Interviewer: One glutamate stands out in this site, on a helix where the starting nanobody meets it with both side chain and backbone. The target is an *Agrobacterium bohemicum* protein with a lysozyme inhibitor LprI-like N-terminal domain.

Target sequence: MMILALVCPAGAANAQGVCGDAANQRAINECYGTLYKQADSQLQATYDSLRKKLTPEAATRLRDAQRAWVAYKENWCALQSSTVENGSMYPSVLAQCLTQLTNEQLERLTYQNTCVEDVDCWPKR

Starting nanobody: EVQLQASGGGLVQAGGSLRLSCAASGRRPFRIIRAWFRQAPGKEREFVTAIYVLTGVASYTDSVKGRFTISRDNAKNTVYLEMNSLKPEDTAVYYCATPRRANPNLVPSPSQIAYWGQGTQVTVSS

Modelled complex:
Amino acid sequence: MMILALVCPAGAANAQGVCGDAANQRAINECYGTLYKQADSQLQATYDSLRKKLTPEAATRLRDAQRAWVAYKENWCALQSSTVENGSMYPSVLAQCLTQLTNEQLERLTYQNTCVEDVDCWPKR
Amino acid sequence: EVQLQASGGGLVQAGGSLRLSCAASGRRPFRIIRAWFRQAPGKEREFVTAIYVLTGVASYTDSVKGRFTISRDNAKNTVYLEMNSLKPEDTAVYYCATPRRANPNLVPSPSQIAYWGQGTQVTVSS
Repeated sequence: MMILALVCPAGAANAQGVCGDAANQRAINECYGTLYKQADSQLQATYDSLRKKLTPEAATRLRDAQRAWVAYKENWCALQSSTVENGSMYPSVLAQCLTQLTNEQLERLTYQNTCVEDVDCWPKR
Repeated sequence: EVQLQASGGGLVQAGGSLRLSCAASGRRPFRIIRAWFRQAPGKEREFVTAIYVLTGVASYTDSVKGRFTISRDNAKNTVYLEMNSLKPEDTAVYYCATPRRANPNLVPSPSQIAYWGQGTQVTVSS
């Protein structure tokens, strides 16, 4: 996600994000790192649950797709965070990128994990 | 198409409490973030709170922190907004919304919203 040039109009200081109470950059980095670990853990749980429901062939395809997606996520976020990689913000910028992609994948897998009798549902046992 | 049904608004005295509900339905309704916005007469829609529905992690605008609590019941595909210590300045139409993208800071702007529910009126009298 690119940051829009309109991100900080006068008066916007009243809105705080999930890490808005952090006192300094070190605390911001830790907060976003924790948020990423939570999203990643939830994705793993959703993936594990879905894999058990799928036919063996679909489960194999999901495994292969997820491995490719992990490689994509890591490379993309390394690129997206490269502009700050030598600065104190780097861990938070990286974690935010990883979280965004992980949340998007989680939405896709959660839909399939709850999918019942729809043409879009992956094959299940 | 996702549909969001917000309910629970009403008239309440200052210092009182209300609980709003936002039930989601429709094909492919799953979004990982659910948000509440509000719009006072003559003003723009403003962010109030949002939640990651799978983890429960939430954010709040400063003016409601400590007074409002967002929660979810994933079995019912519903989020709730508990509003305590209500003030006249909380008077607004409250909208449930789902962002188009899963923004990690959990402060979506109105332009980032994919689906808006119909609003529910909250009126706080002095």

With each chain numbered sequentially, how do they fit together?

Designer: That glutamate is the target's Glu107. It forms a salt bridge with the binder's Arg31 and a hydrogen bond with the backbone of Ile32, both in CDR1. CDR2 reaches target Leu35, Gln42 and Leu106, while CDR3 lies along the Glu107 helix and touches the loop at target Val18. All structures and binding effects here are computed, and none has been tested experimentally. Each round starts from the template, the best design so far.

Interviewer: The first round is L54N, in CDR2. What happens?

Designer: Predicted binding is stronger, so Asn54 enters the template. Leucine packs against target Gln42 and Leu106, whereas asparagine keeps only Leu106. Binder Tyr52 loses contacts too, but Arg101 and Ala102 in CDR3 now engage target Glu104. The benefit may come from that resettling more than from position 54 itself.

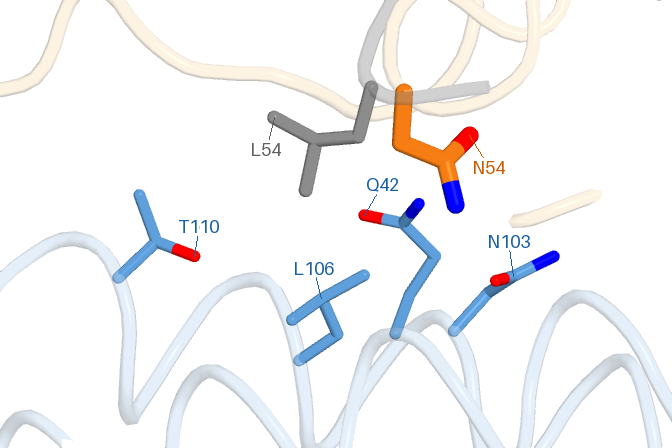
L54N is shown near target Gln42 and Leu106, with the old side chain gray, the new one orange and target residues blue. Here and below, any dashes link polar atoms that lie close in one sampled model; a bond that most other predictions lack is treated as absent in the text.

Interviewer: What about R31M, in CDR1?

Designer: It makes predicted binding much weaker. Arginine pairs with target Glu107, but uncharged methionine only grazes it, and the new CDR3 contacts with target Glu104 disappear. This acidic surface probably favors a positive charge here, and Arg31 stays.

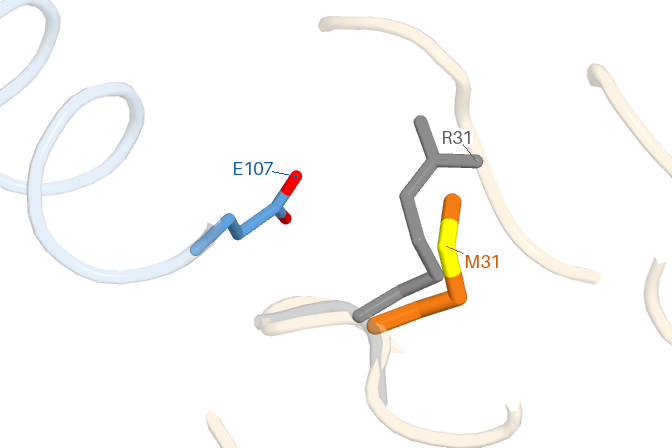
R31M is shown beside target Glu107.

Interviewer: And I32A in CDR1 together with A102P in CDR3?

Designer: The pair gives stronger predicted binding and is carried forward. Ala32 gives up isoleucine's contact with target Leu106 but retains the backbone hydrogen bond to Glu107, and binder Phe30 now reaches Leu106. Pro102 loses alanine's backbone bond to target Glu104, keeps the one to Gln100, and packs against Asn103 and Glu104. Alanine may make room while proline steadies its loop, but the credit cannot be divided.

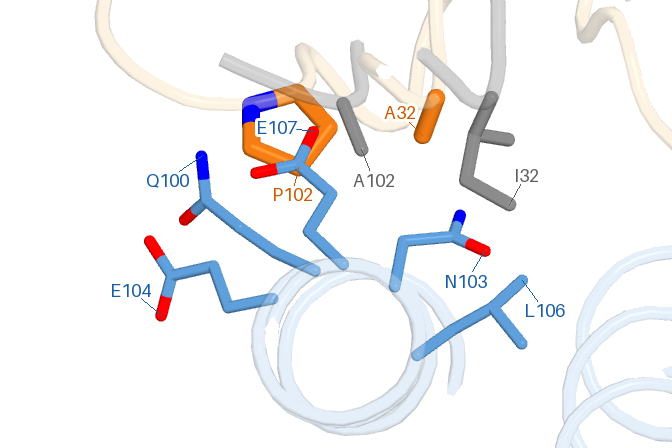
I32A and A102P are shown with target Gln100, Asn103, Glu104, Leu106 and Glu107.

Interviewer: How does F30D with R101S compare?

Designer: Predicted binding is far weaker, so neither is kept. Phe30 covers target Leu106, Glu107 and Thr110; aspartate leaves that patch for Tyr111, hydrogen bonding to its backbone. Ser101 makes no lasting contact, where arginine packs on target Gln100 and forms a salt bridge with Glu104. Both substitutions make the binder more negative against an acidic site, and either could contribute.

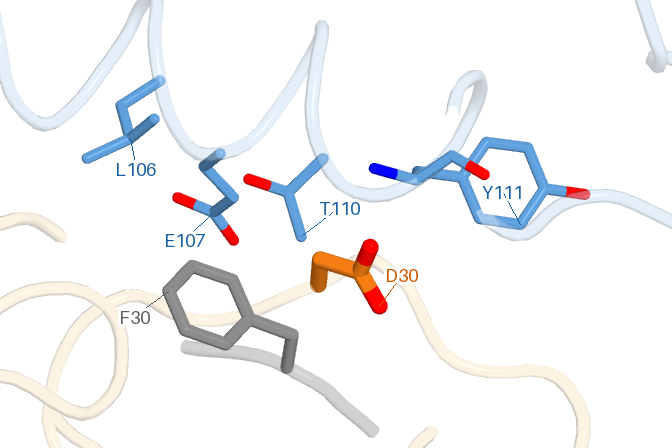
F30D is shown with target Leu106, Glu107, Thr110 and Tyr111.

Interviewer: What does R28F with P102S do?

Designer: They weaken predicted binding considerably, and the template stands. In CDR1, Arg28 rests on target Tyr111 and pairs with Asp120, while phenylalanine cannot form that salt bridge and hardly meets Tyr111. Ser102 keeps target Glu104 but loses proline's contacts with Gln100 and Asn103. Lost charge and a looser loop are both plausible causes.

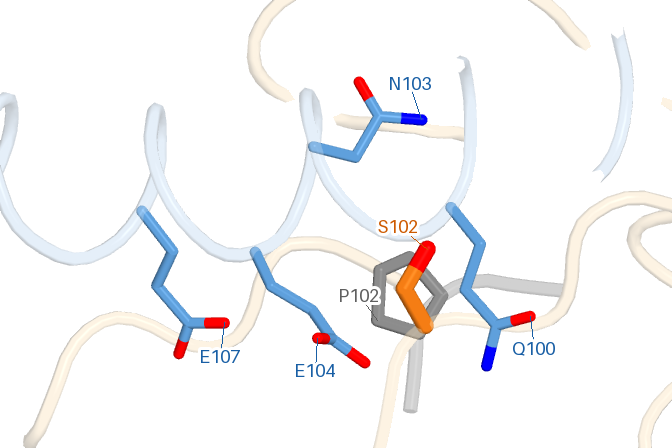
P102S is shown with target Gln100, Asn103, Glu104 and Glu107.

Interviewer: And I113V, further along CDR3?

Designer: Predicted binding is essentially unchanged. Neither side chain has a persistent contact with the target, so trimming this one would be expected to matter little. The template keeps Ile113.

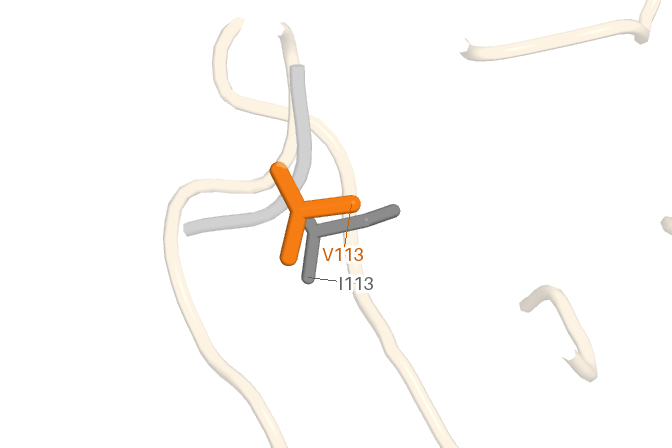
I113V is shown with no target residue close enough to draw.

Interviewer: What comes of P102H alone?

Designer: Much weaker predicted binding, so proline remains. Histidine still packs on target Asn103 and Glu104 and adds a hydrogen bond to Glu107. However, the backbone bond to target Gln100 goes, and neighboring Arg101 loses both Gln100 and its Glu104 salt bridge. The larger ring seems to disturb the loop more than its new bond repays.

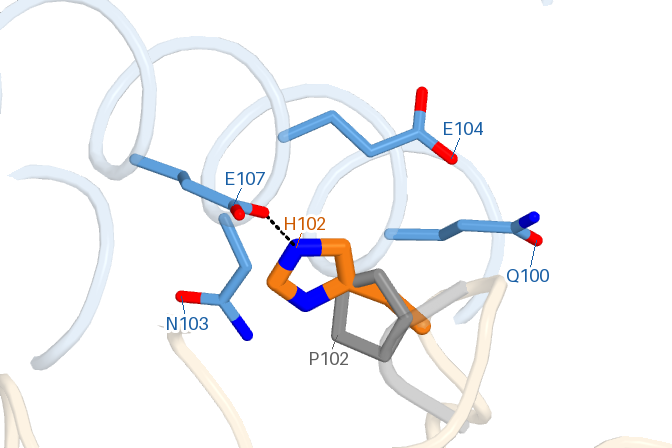
P102H is shown with target Gln100, Asn103, Glu104 and Glu107.

Interviewer: How about N54W with P104N?

Designer: Predicted binding turns out far weaker, and both are dropped. In this template Asn54 touches target Gln42. Tryptophan also spreads over Leu106, Glu107 and Thr110, and binder Phe30 loses Leu106 and Glu107, which suggests competition for one patch. In CDR3, Asn104 keeps target Gln96 but loses proline's contact with Gln100, so the cost may be shared.

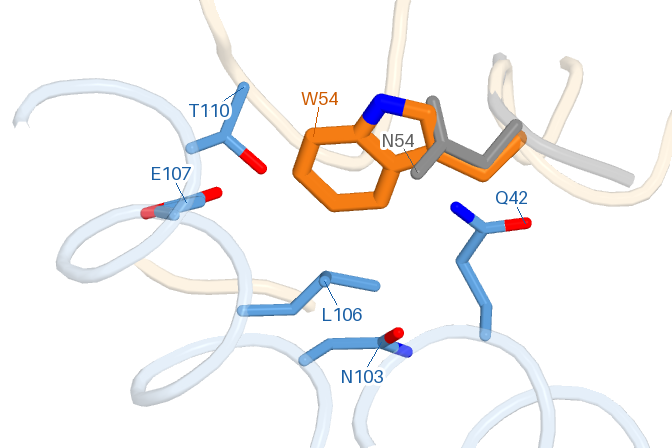
N54W is shown with target Gln42, Leu106, Glu107 and Thr110.

Interviewer: What is the result of F30I with R101F?

Designer: This round also leaves predicted binding much weaker, with nothing carried forward. Ile30 holds only Thr110 of phenylalanine's target patch. Phe101 scarcely reaches target Glu104 and has no charge to pair with it. Binder Ala32 also loses its backbone bond to Glu107, so the disruption extends beyond the substituted residues.

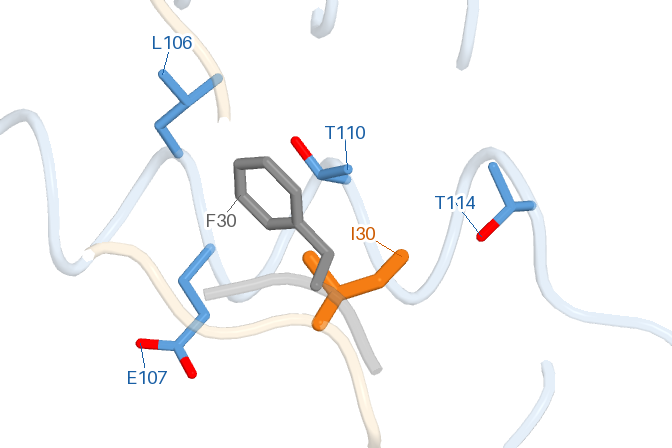
F30I is shown with target Leu106, Glu107 and Thr110.

Interviewer: And F30V on its own?

Designer: That is enough to make predicted binding far weaker. Valine touches target Thr110 but misses Leu106 and Glu107. Being hydrophobic is apparently insufficient without the reach of the ring, and Phe30 stays.

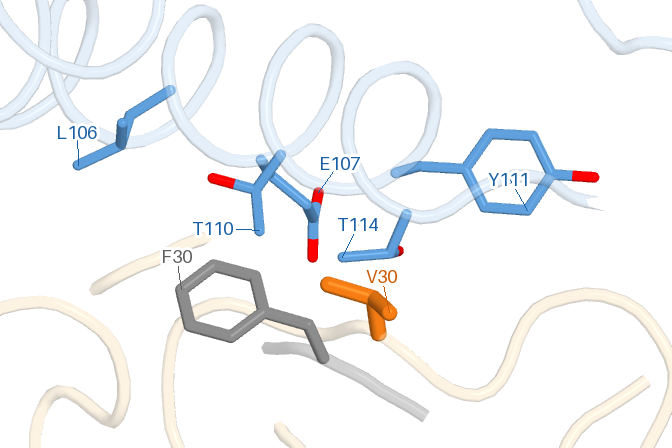
F30V is shown with target Leu106, Glu107 and Thr110.

Interviewer: What about F30G?

Designer: Again predicted binding is much weaker, and the template is unaltered. Glycine holds none of phenylalanine's contacts, and binder Ala32 slips off target Asn103. Binder Asn54 picks up target Leu106, as it does with valine, but that seems a poor replacement.

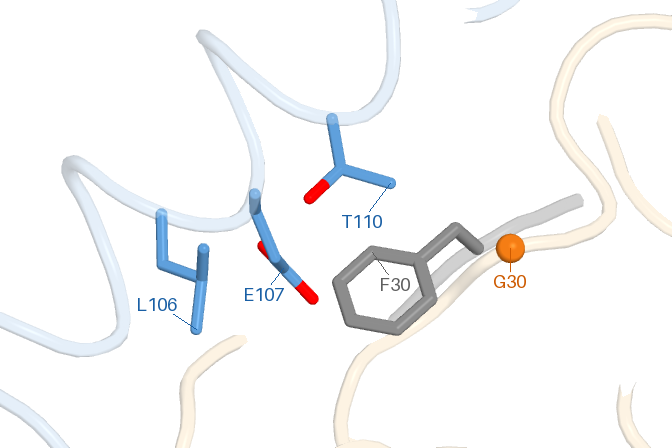
F30G is shown with target Leu106, Glu107 and Thr110.

Interviewer: How does A32F with N54L fare?

Designer: Predicted binding becomes far weaker, so Ala32 and Asn54 remain. Phe32 touches target Glu107 but loses alanine's backbone bond to it and the contact with Asn103. Leu54 trades target Gln42 for Leu106 and Thr110, while binder Phe30 loses Leu106. Crowding is a reasonable inference, though this round cannot separate the substitutions.

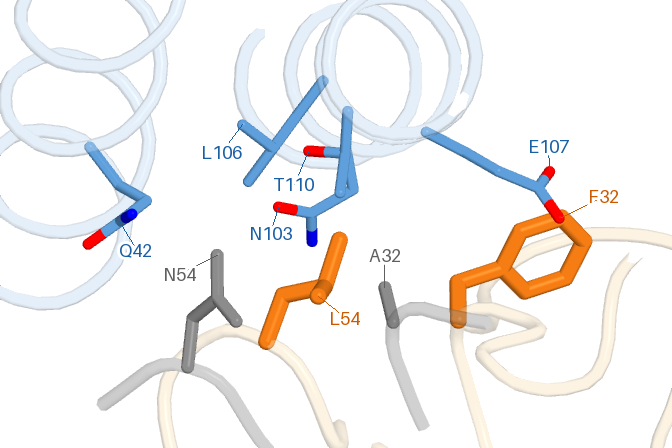
A32F and N54L are shown with target Gln42, Asn103, Leu106, Glu107 and Thr110.

Interviewer: And Y52S with T55I, both in CDR2?

Designer: Predicted binding comes out stronger, and both join the template. Tyr52 only brushes target Thr99 and Asn103, so little is lost when serine makes no steady contact. Ile55 exchanges threonine's contact with target Gln42 for Gln38 and Ala39, whose methyl group suits a nonpolar partner. Binder Val57 also gains target Val18, although Pro102 loses its bond to Gln100. CDR2 may sit better, but neither substitution is tried alone.

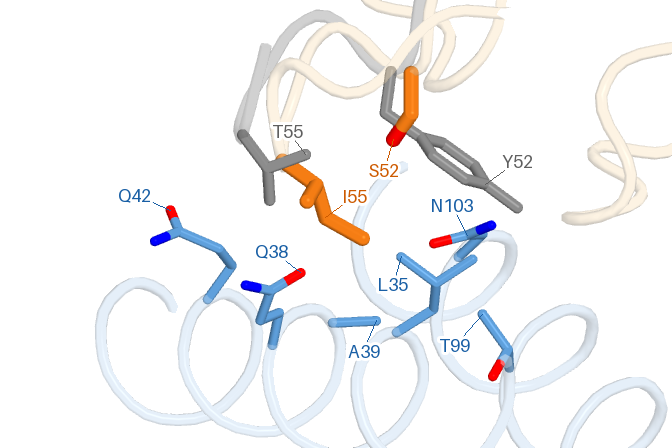
Y52S and T55I are shown with target Gln38, Ala39, Gln42, Thr99 and Asn103.

Interviewer: What follows from R28S with R101D?

Designer: Far weaker predicted binding, and both are discarded. The arginines pair with target Asp120 and Glu104, so removing one positive charge and reversing the other plausibly hurts. The complex has no reliable modeled arrangement, however, so the new contacts are unknown.

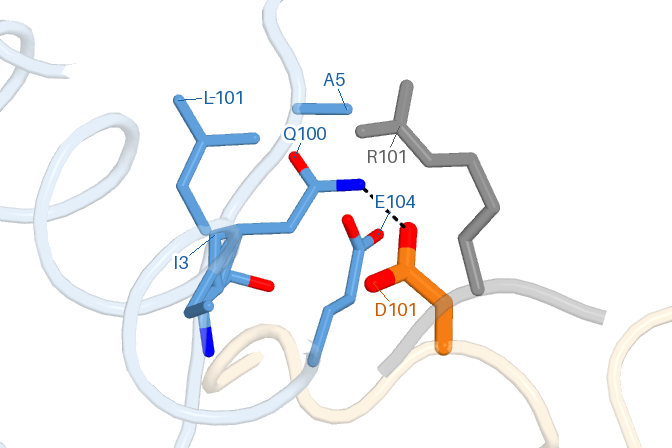
R101D is shown with target Gln100, Leu101 and Glu104.

Interviewer: What does N105V do in CDR3?

Designer: Predicted binding stays about level, and the template retains Asn105. Both residues pack on target Tyr32 and make a backbone-to-backbone hydrogen bond with Val18, which probably explains the tolerance. Binder Val107 loses target Gly17 at no evident cost.

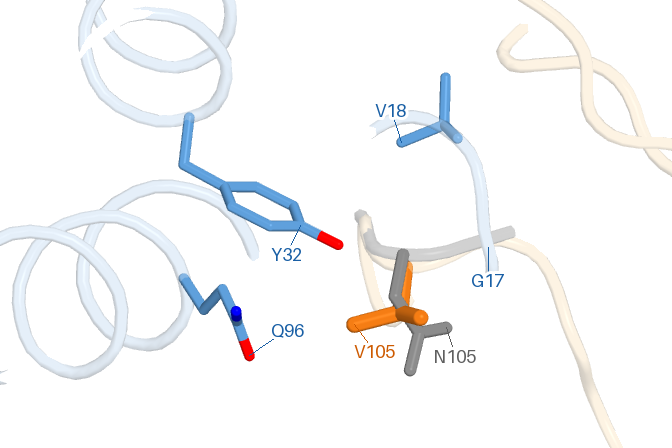
N105V is shown with target Gly17, Val18 and Tyr32.

Interviewer: And R28D with R101H?

Designer: Predicted binding is much weaker, and the arginines stay. Again the binder's placement is too uncertain to describe contacts. Aspartate could repel target Asp120, and histidine, shorter and mostly neutral, is unlikely to reproduce the salt bridge with target Glu104.

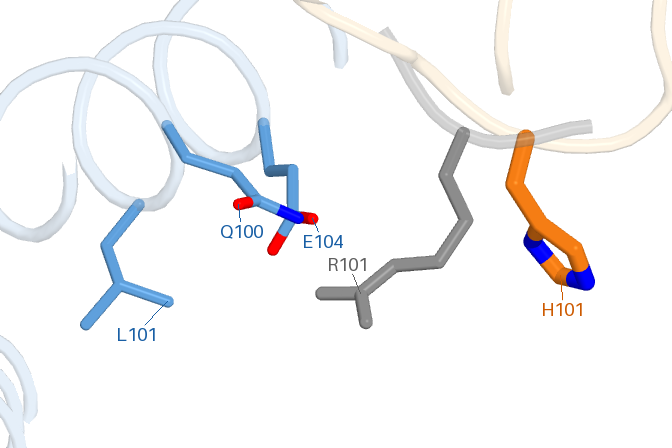
R101H is shown with target Gln100, Leu101 and Glu104.

Interviewer: Which design is best overall?

Designer: The one carrying I32A, Y52S, L54N, T55I and A102P. Its predicted binding is far stronger than the starting nanobody's, and its interface is modeled with confidence.

Final sequence: EVQLQASGGGLVQAGGSLRLSCAASGRRPFRAIRAWFRQAPGKEREFVTAISVNIGVASYTDSVKGRFTISRDNAKNTVYLEMNSLKPEDTAVYYCATPRRPNPNLVPSPSQIAYWGQGTQVTVSS

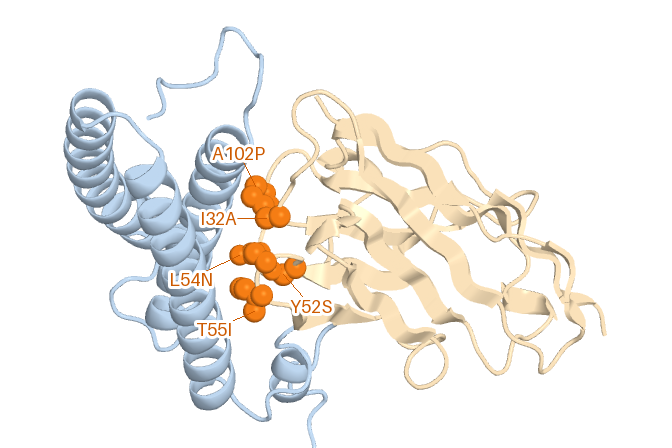
The final complex is shown with the target pale blue, the binder pale orange and the substituted side chains as orange spheres.

Interviewer: So what does this target want from a binder?

Designer: The predictions favor a large aromatic ring at binder position 30, covering target Leu106, Glu107 and Thr110, and arginines facing the acidic residues. Arg31 lies against target Glu107, Arg28 pairs with Asp120, and Arg101 with Glu104, though those last two are only substituted alongside other changes. Binder Arg27, never varied, also pairs with target Asp118 and Asp120 in the final model.

Around these, the predictions favor compact residues: Ala32 with its backbone bond to Glu107, Asn54 beside target Leu106, and Pro102 against target Asn103 and Glu104. Ser52 and Ile55 are favored as a pair, with isoleucine on target Gln38 and Ala39. Position 105 binds target Val18 through its backbone and, like position 113, accepts valine. What the predictions disfavor is shrinking Phe30, removing the arginines' charge, replacing Pro102 with histidine, or combinations that put bulk at 32 or 54, where it may crowd Phe30 off its patch.